Biochemist: The target is the nucleoid-associated protein Thi970DRAFT_02322 from Thiorhodovibrio.

Target sequence: MIEDLDKILTIAGRMQTEMPALKEKLAATDFTAEAGGGAVSATVNGKLGIVDLKIAEQIRNDPTTDYDLLETLIKAAISAAQAQAADAAAKAMKELTGGMDIAEG

Starting nanobody sequence: QVKLQESGGGLVQPGESLTLSCAVSVRLSSMNTVGWYRQAPGKQREMVASITSRGKTKYLDSVKGRFTVSRDNTKNTVKLQMNSLKPEDTAIYYCNANSWTLSSYAKYWGQGTQVTVSS

Predicted structure:
């Protein structure tokens, strides 16, 4: 009972002092995913901003490229990279709170 | 294994027609872009015609209006109707198919069929 309150107050204190630095670190961290067997590669940061998108040269140089499908693969690569970033952010938050789940605002 | 088998090539006179056919060993609906390339002696392989799974077609400028590509997903075949053939259409014609998935990209080629238009 008293020990539980002490742990909660310790975690709250750590969040106030460490949360800004954690958010800045995540914004500086990149996450990359591919789609289409490497046809598309997307990189996002920990704030889910898109920082790079690459299309393989063999796709760029293929006169029969189906661009509707390429658009689908671009979306898939970005979504996969964003999922990695979200997972990393969730794990970093969990470590900061000592395993307590915190609702995101 | 994806296999492409061309047929319908041969020797014809200028102005005549040929229909090339390509049998695909898997469901053609699992392929994205399919079509035809050709290679004349001493030249690089060039795209002649292609058709996407949604039916969009593309043609080499020199064959527009003369050649028509089609795909029949129920018969797993790709066809090239070649009308008003000219000596410069003489080449080996190759069937081609592309498959894109979320995890892979592959191109498949047939062995080719000779088309010869006499001069």
């Amino acid at each position: 009972m008293i020990e539980d309150l002490d742990k909660i107050l310790t975690i709250a204190g750590r969040m106030q002092t460490e949360m800004p630095a954690l958010k800045e670190k995540l914004a500086a961290t990149d996450f990359t995913a591919e789609a289409g067997g490497g046809a598309v590669s997307a990189t996002v940061n920990g704030k889910l901003g898109i920082v790079d998108l690459k299309i393989a040269e063999q796709i760029r140089n293929d006169p029969t490229t189906d661009y509707d499908l390429l658009e689908t693969l671009i979306k898939a690569a970005i979504s996969a990279a964003q999922a990695q970033a979200a997972d990393a952010a969730a794990k970093a938050m969990k470590e900061l709170t000592g395993g307590m789940d915190i609702a995101e605002g | 294994q994806v296999k492409l088998q061309e047929s319908g090539g041969g020797l014809v006179q200028p102005g005549e027609s040929l229909t090339l056919s390509c049998a695909v060993s898997v469901r053609l609906s699992s392929m994205n872009t399919v079509g035809w390339y050709r290679q004349a002696p001493g030249k690089q392989r060039e795209m002649v015609a292609s058709i996407t799974s949604r039916g969009k077609t593309k043609y080499l400028d020199s064959v527009k209006g003369r050649f028509t590509v089609s795909r029949d997903n129920t018969k797993n075949t790709v066809k090239l109707q070649m009308n008003s053939l000219k000596p410069e259409d003489t080449a080996i014609y190759y069937c081609n198919a592309n498959s894109w998935t979320l995890s892979s990209y592959a191109k498949y080629w047939g062995q080719g069929t000779q088309v010869t238009v006499s001069s």

Structural biologist: Every structure and change in binding discussed here is predicted, not measured.

Biochemist: The first round makes T52P+S104T+Y105N in the nanobody. How does it fare?

Structural biologist: It comes out behind in the prediction. Neither the starting design nor this variant, altered in CDR2 and CDR3, can be placed reliably on the target, so contacts offer no explanation. The starting design remains our template, the best so far.

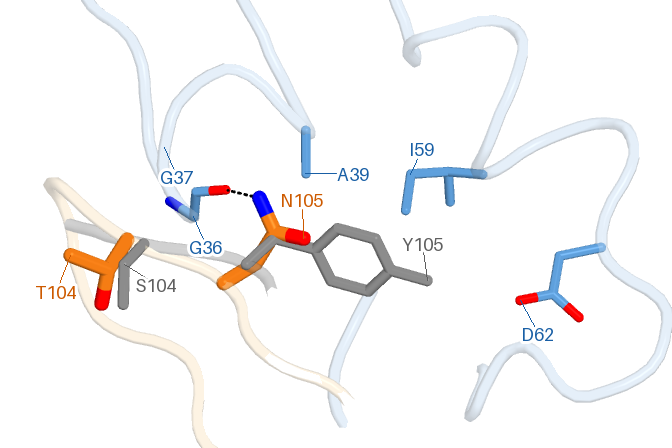
Y105N and S104T near target G36, G37, A39, I59 and D62, with old side chains gray, new ones orange and target residues blue. Throughout, dashed lines are the polar contacts of just the one model drawn; the description keeps to bonds found in a majority of the models.

Biochemist: What about W100L+S103T, both in CDR3?

Structural biologist: That is predicted to improve binding and becomes the template. A credible pose emerges: binder L100 rests against target G36, L69 and L73, while binder T103 makes a backbone-to-backbone hydrogen bond with target G37. Leucine may fit that hydrophobic patch better than bulky tryptophan, though either substitution could be responsible.

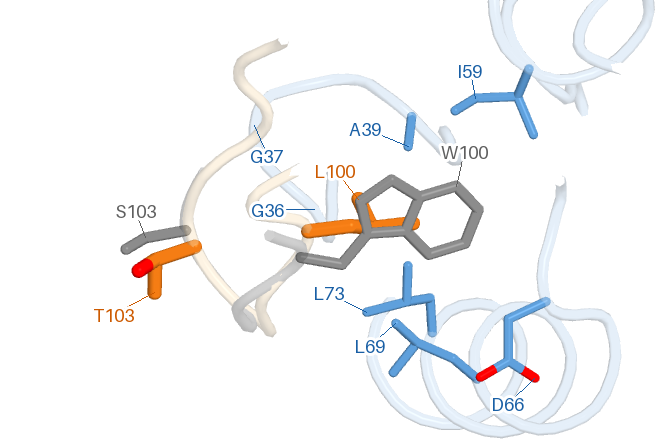
W100L and S103T near target G36, G37, I59, L69 and L73.

Biochemist: And T52G+T101W?

Structural biologist: It falls far behind in the prediction. In the template, T52 of CDR2 leans on target D66, and T101 of CDR3 shares a backbone hydrogen bond with target G36. The variant has no dependable pose. Glycine removes a contacting side chain and tryptophan could reshape CDR3, so both are suspects.

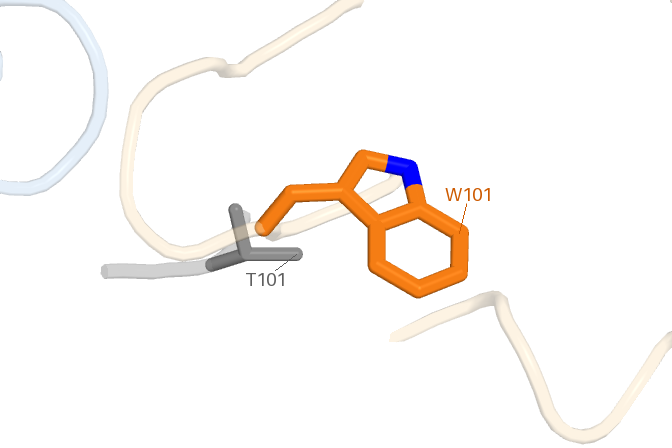
T101W laid onto the template's pose, with no target residue close enough to draw.

Biochemist: What does Y105Q+K107Y do in CDR3?

Structural biologist: It is predicted to impair binding. Binder Y105 lies against target Q58 and I59, and binder K107 forms a salt bridge with target D62. The variant's placement is uncertain, perhaps because glutamine lacks the ring's broad surface and tyrosine cannot supply the positive charge.

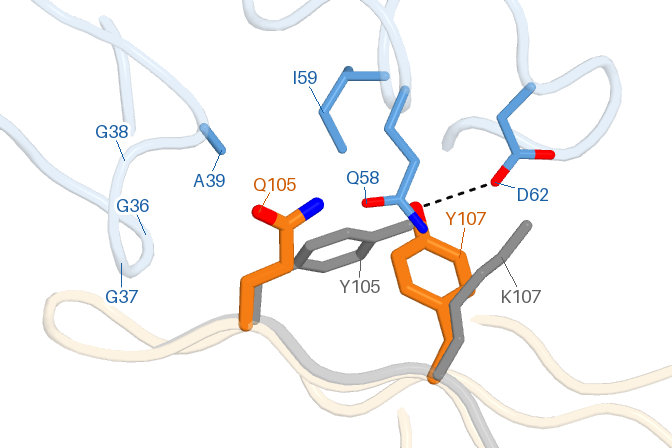
Y105Q and K107Y near target Q58, I59 and D62.

Biochemist: How does L100Y+T103S compare?

Structural biologist: The prediction puts it behind the template. It has no convincing pose to replace the one with L100 on the target's leucines and T103 bonded to target G37. Serine could make that same backbone bond, which casts suspicion on the larger tyrosine, but threonine's branching might also help shape the loop.

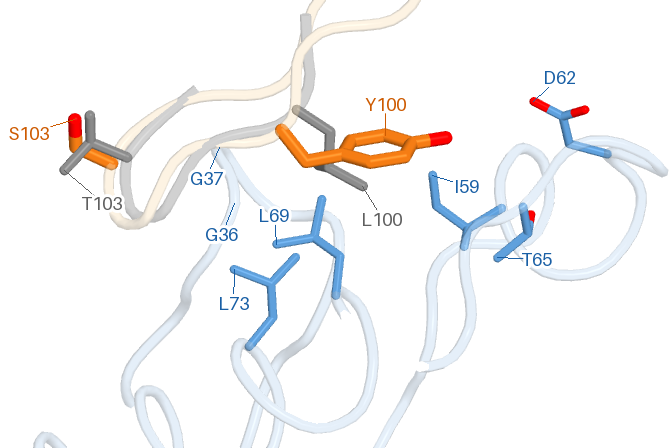
L100Y and T103S near target G36, G37, L69 and L73.

Biochemist: What happens with N32S+N98Q+S104R?

Structural biologist: It comes out ahead in the prediction, and all three carry forward. In CDR3, N98 hydrogen-bonds to target D62, whereas Q98, one methylene longer, also reaches target T65. In CDR1, S32 only grazes target L69, where N32 fits closely. Binder R104, like the serine, just brushes target G36 and G37.

Nearby, binder L100 trades target G36 for I59, binder L102 settles against target L73, and binder K107 adds close contact with target D62. Glutamine's reach is a plausible cause, but this round does not isolate it.

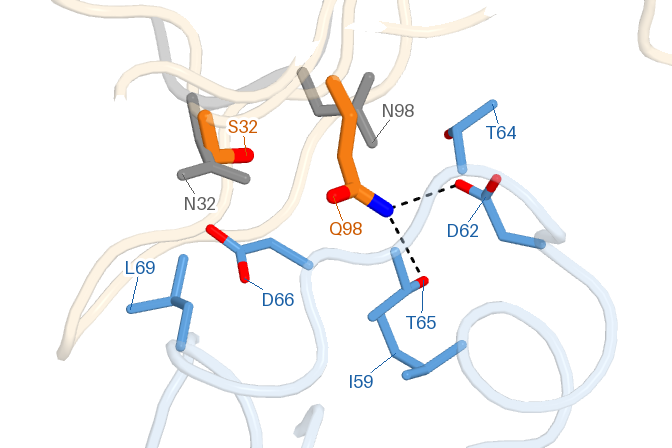
N98Q and N32S near target D62, T65 and L69.

Biochemist: On that template, what about S32R+Y105S?

Structural biologist: It is predicted to impair binding severely, and no clear pose remains. Serine cannot cover target Q58 and I59 as the ring of Y105 does. Arginine also puts a long, charged side chain where S32 skims the target's hydrophobic L69. Either could be costly.

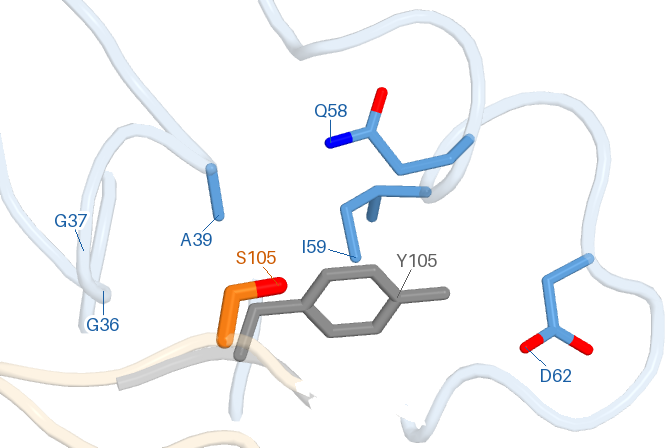
Y105S near target A39, Q58 and I59.

Biochemist: And L100V+Y105R?

Structural biologist: That lands far behind in the prediction, without a trustworthy pose. Valine may be too short to span target I59, L69 and L73 as leucine does, while arginine swaps the ring on target Q58 and I59 for a flexible, charged chain.

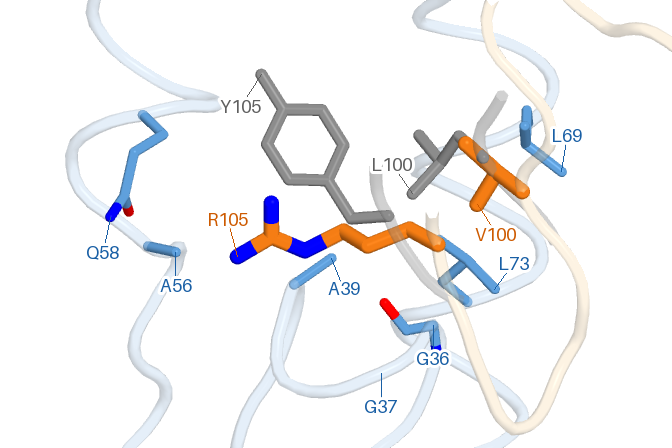
Y105R and L100V near target G36, Q58, L69 and L73.

Biochemist: How does T101Y+Y105F turn out?

Structural biologist: It comes out behind in the prediction, although it keeps a pose. Binder F105 retains target Q58 and I59 and adds A39. Binder Y101 lightly touches target L69, besides the G36 and L73 that threonine grazes. However, binder T103 loses its backbone bond to target G37, which may outweigh the added contact.

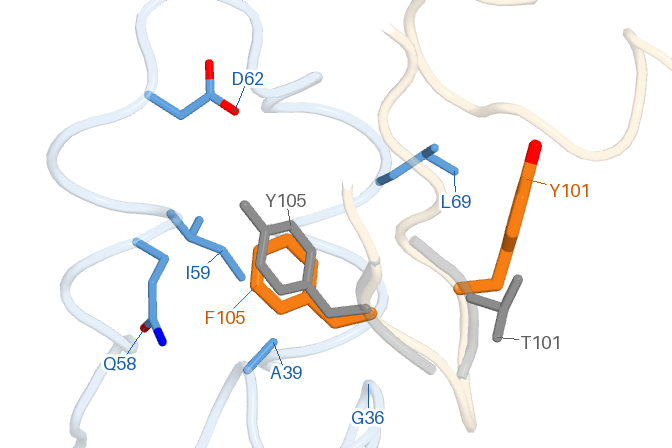
Y105F and T101Y near target G36, A39, Q58, I59 and L69.

Biochemist: What about T33F+K58R, in CDR1 and CDR2?

Structural biologist: The pair is predicted to impair binding greatly. Binder T33 nestles against target T64 and hydrogen-bonds to its backbone, while binder K58 bonds to the backbone of target P63 and T65. The variant cannot be placed with confidence. Phenylalanine has no hydroxyl to offer, and arginine's broader tip may fit that loop poorly.

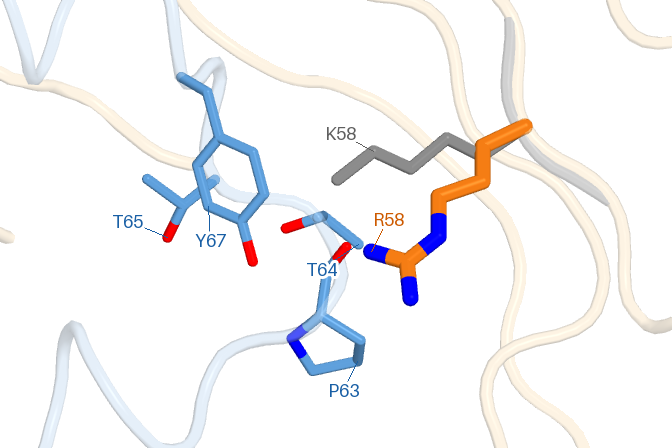
K58R laid onto the template's pose, near target P63, T64, T65 and Y67.

Biochemist: And K58W+L100I?

Structural biologist: It trails far behind in the prediction, with its pose unresolved. Tryptophan probably cannot reproduce lysine's bonds to target P63 and T65. Isoleucine is as large as leucine but branches nearer the backbone, which might spoil the fit against target I59, L69 and L73.

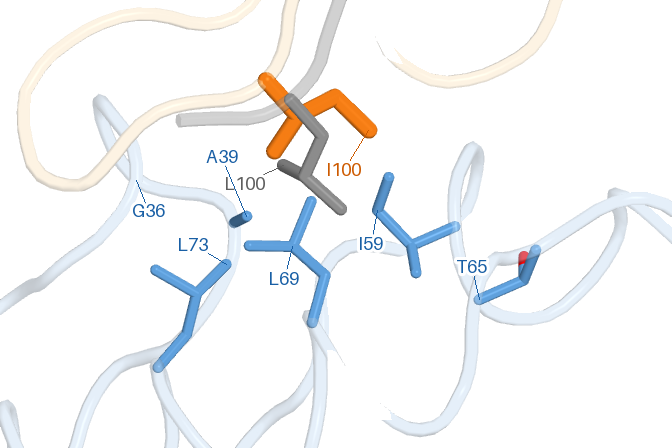
L100I near target I59, L69 and L73.

Biochemist: What does S32L+T33A+L102F give?

Structural biologist: A large predicted impairment of binding, and no reliable pose. Alanine removes the hydroxyl that bonds to target T64, and leucine adds bulk where S32 grazes target L69. In CDR3, L102 contacts target L73 and shares a backbone bond with target G36, an arrangement phenylalanine might crowd. The three effects cannot be separated.

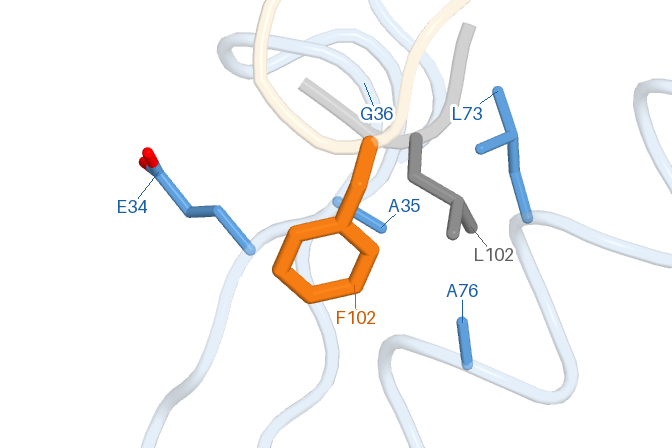
L102F near target A35, G36, L73 and A76.

Biochemist: How about T33S+N96S?

Structural biologist: This is predicted to improve binding and becomes the template. Binder S33 keeps threonine's close contact with target T64 and the bond to its backbone, suggesting the methyl group is dispensable. In CDR3, N96 brushes target T64, whereas S96 makes no lasting contact. Binder K107 gains a hydrogen bond to that same threonine, perhaps because the smaller side chains leave room.

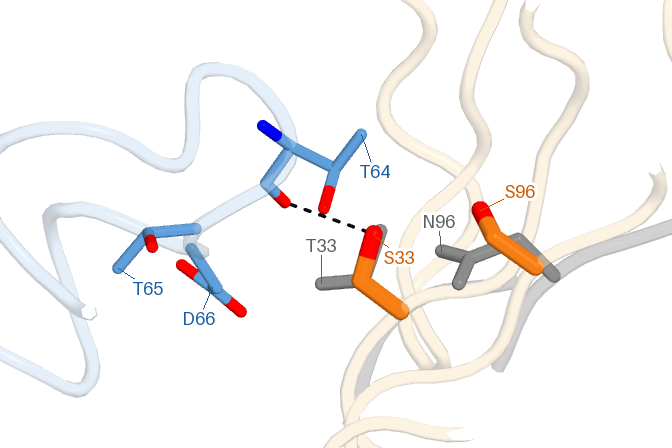
T33S and N96S near target T64, T65 and D66.

Biochemist: What follows from S50Y+L100Y?

Structural biologist: The design drops far behind in the prediction and loses its defined pose. S50 in CDR2 sits against target T64, and L100 against target I59, L69 and L73. Tyrosine may be too large for either place.

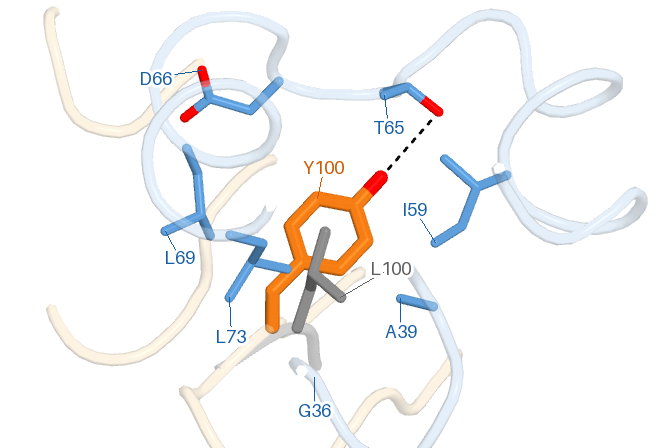
L100Y near target I59, T65, L69 and L73.

Biochemist: And S50G+Y105H?

Structural biologist: It comes out about level in the prediction, so the template stays. Binder G50 keeps only a trace of serine's contact with target T64, although binder S33 gains a hydrogen bond there. Binder H105 gives up target Q58, keeps I59, adds G38 and A39, and hydrogen-bonds to the backbone of G36 and G37. A polar ring seems workable here, though gains and losses may cancel.

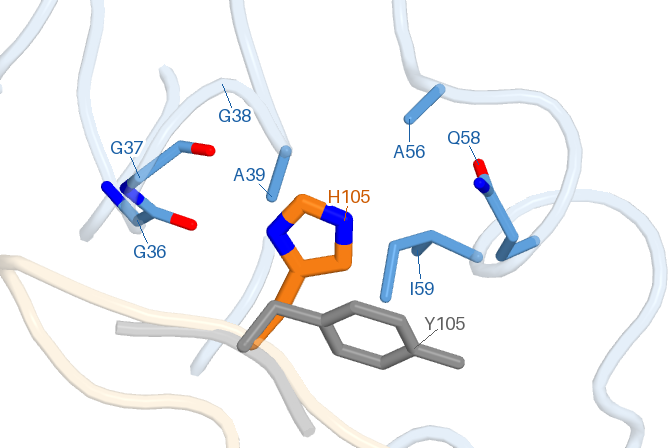
Y105H near target G36, G37, G38, A39 and I59.

Biochemist: What about S33G+L100F+Y105L?

Structural biologist: It is predicted to impair binding sharply, leaving no credible pose. Three contacts change at once: the hydroxyl facing target T64 disappears, a larger ring replaces the leucine on the hydrophobic patch, and the ring on target Q58 and I59 is lost. Any could contribute.

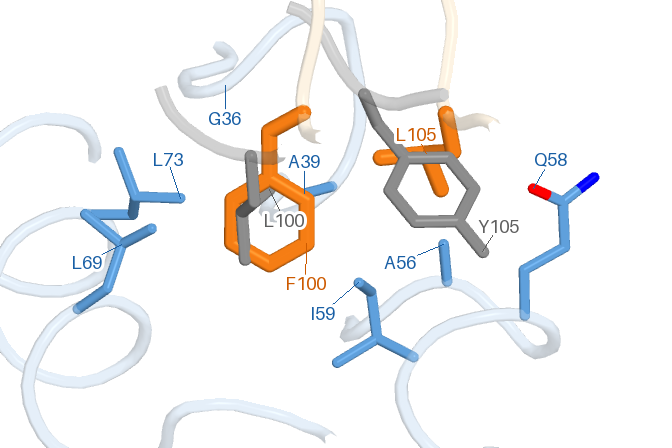
L100F and Y105L near target Q58, I59, L69 and L73.

Biochemist: How does M31I+S99D fare?

Structural biologist: It comes out ahead in the prediction, and both substitutions join the template. Neither position 31 in CDR1 nor 99 in CDR3 consistently touches the target, before or after. Binder S33 gains a hydrogen bond to target T64, so an indirect effect on loop shape is possible, but the contacts do not establish the cause.

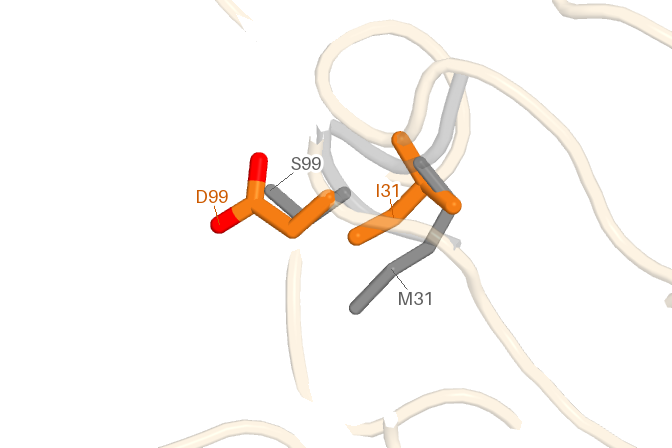
M31I and S99D, with no target residue close enough to draw.

Biochemist: And T101A+Y105G?

Structural biologist: The prediction places it far behind, though a pose survives. Binder G105 merely skims target A39, Q58 and I59, where tyrosine lies firmly on the latter two. Binder A101 grazes target G36 and G37 instead of G36 and L73.

Binder L102 loses both target L73 and its backbone bond to G36, and binder K58 loses its bond to target T65. Binder R104 picks up target G36, G38 and Q58, apparently without compensating. The missing ring may let CDR3 shift, though alanine could share the blame.

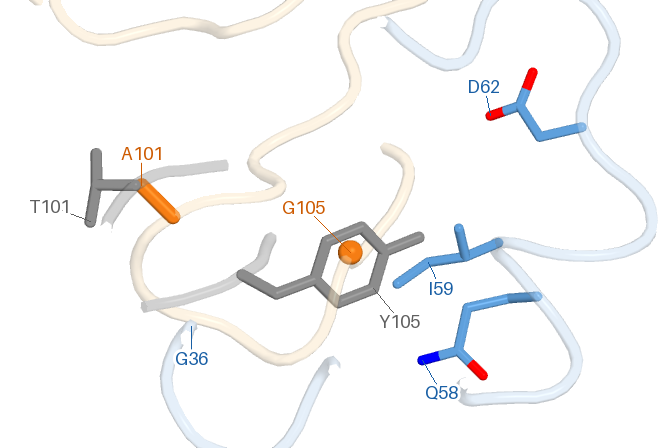
Y105G and T101A near target G36, Q58, I59 and D62.

Biochemist: Which design is best overall?

Structural biologist: The one carrying M31I+N32S+T33S+N96S+N98Q+S99D+W100L+S103T+S104R. It comes out far ahead of the start in the prediction, with moderate confidence in its modelled interface.

Final nanobody sequence: QVKLQESGGGLVQPGESLTLSCAVSVRLSSISSVGWYRQAPGKQREMVASITSRGKTKYLDSVKGRFTVSRDNTKNTVKLQMNSLKPEDTAIYYCSAQDLTLTRYAKYWGQGTQVTVSS

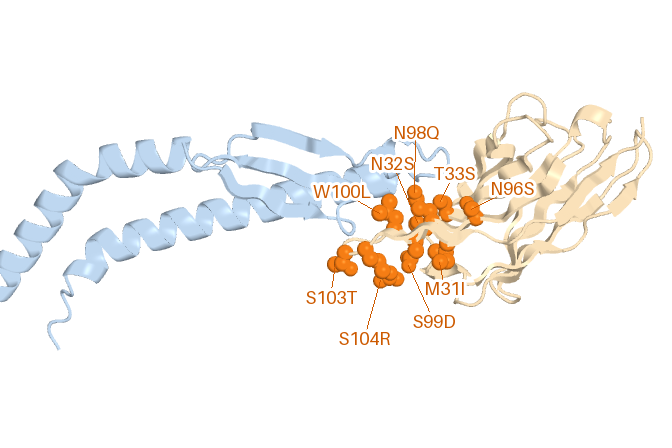
The whole final complex, with the target pale blue, the binder pale orange and side chains that differ from the start as orange spheres.

Biochemist: So what does this target want from a binder?

Structural biologist: The predictions favor three features, all inferred from combined substitutions. First comes a fitted hydrophobic contact: binder L100 on target G36, I59, L69 and L73, with binder L102 also on L73. Alongside it, the backbones of binder L102 and T103 pair with target G36 and G37.

Second is a ring at binder position 105 against target I59, either tyrosine or possibly histidine.

Third is a largely polar grip on the target's stretch from D62 to D68. Binder K107 and R54 form salt bridges with target D62 and D68 respectively, while binder S33, Q98, K58 and framework Y37 supply hydrogen bonds. Binder M47, S50 and T52 rest on target P63, T64 and D66 respectively.

The predictions disfavor designs that put aromatic or beta-branched residues at binder position 100, remove the ring at 105 or the hydroxyl at 33, or replace the lysines at 58 and 107. They also suggest that new contacts are a poor trade for CDR3's existing backbone bonds to the target's glycine loop.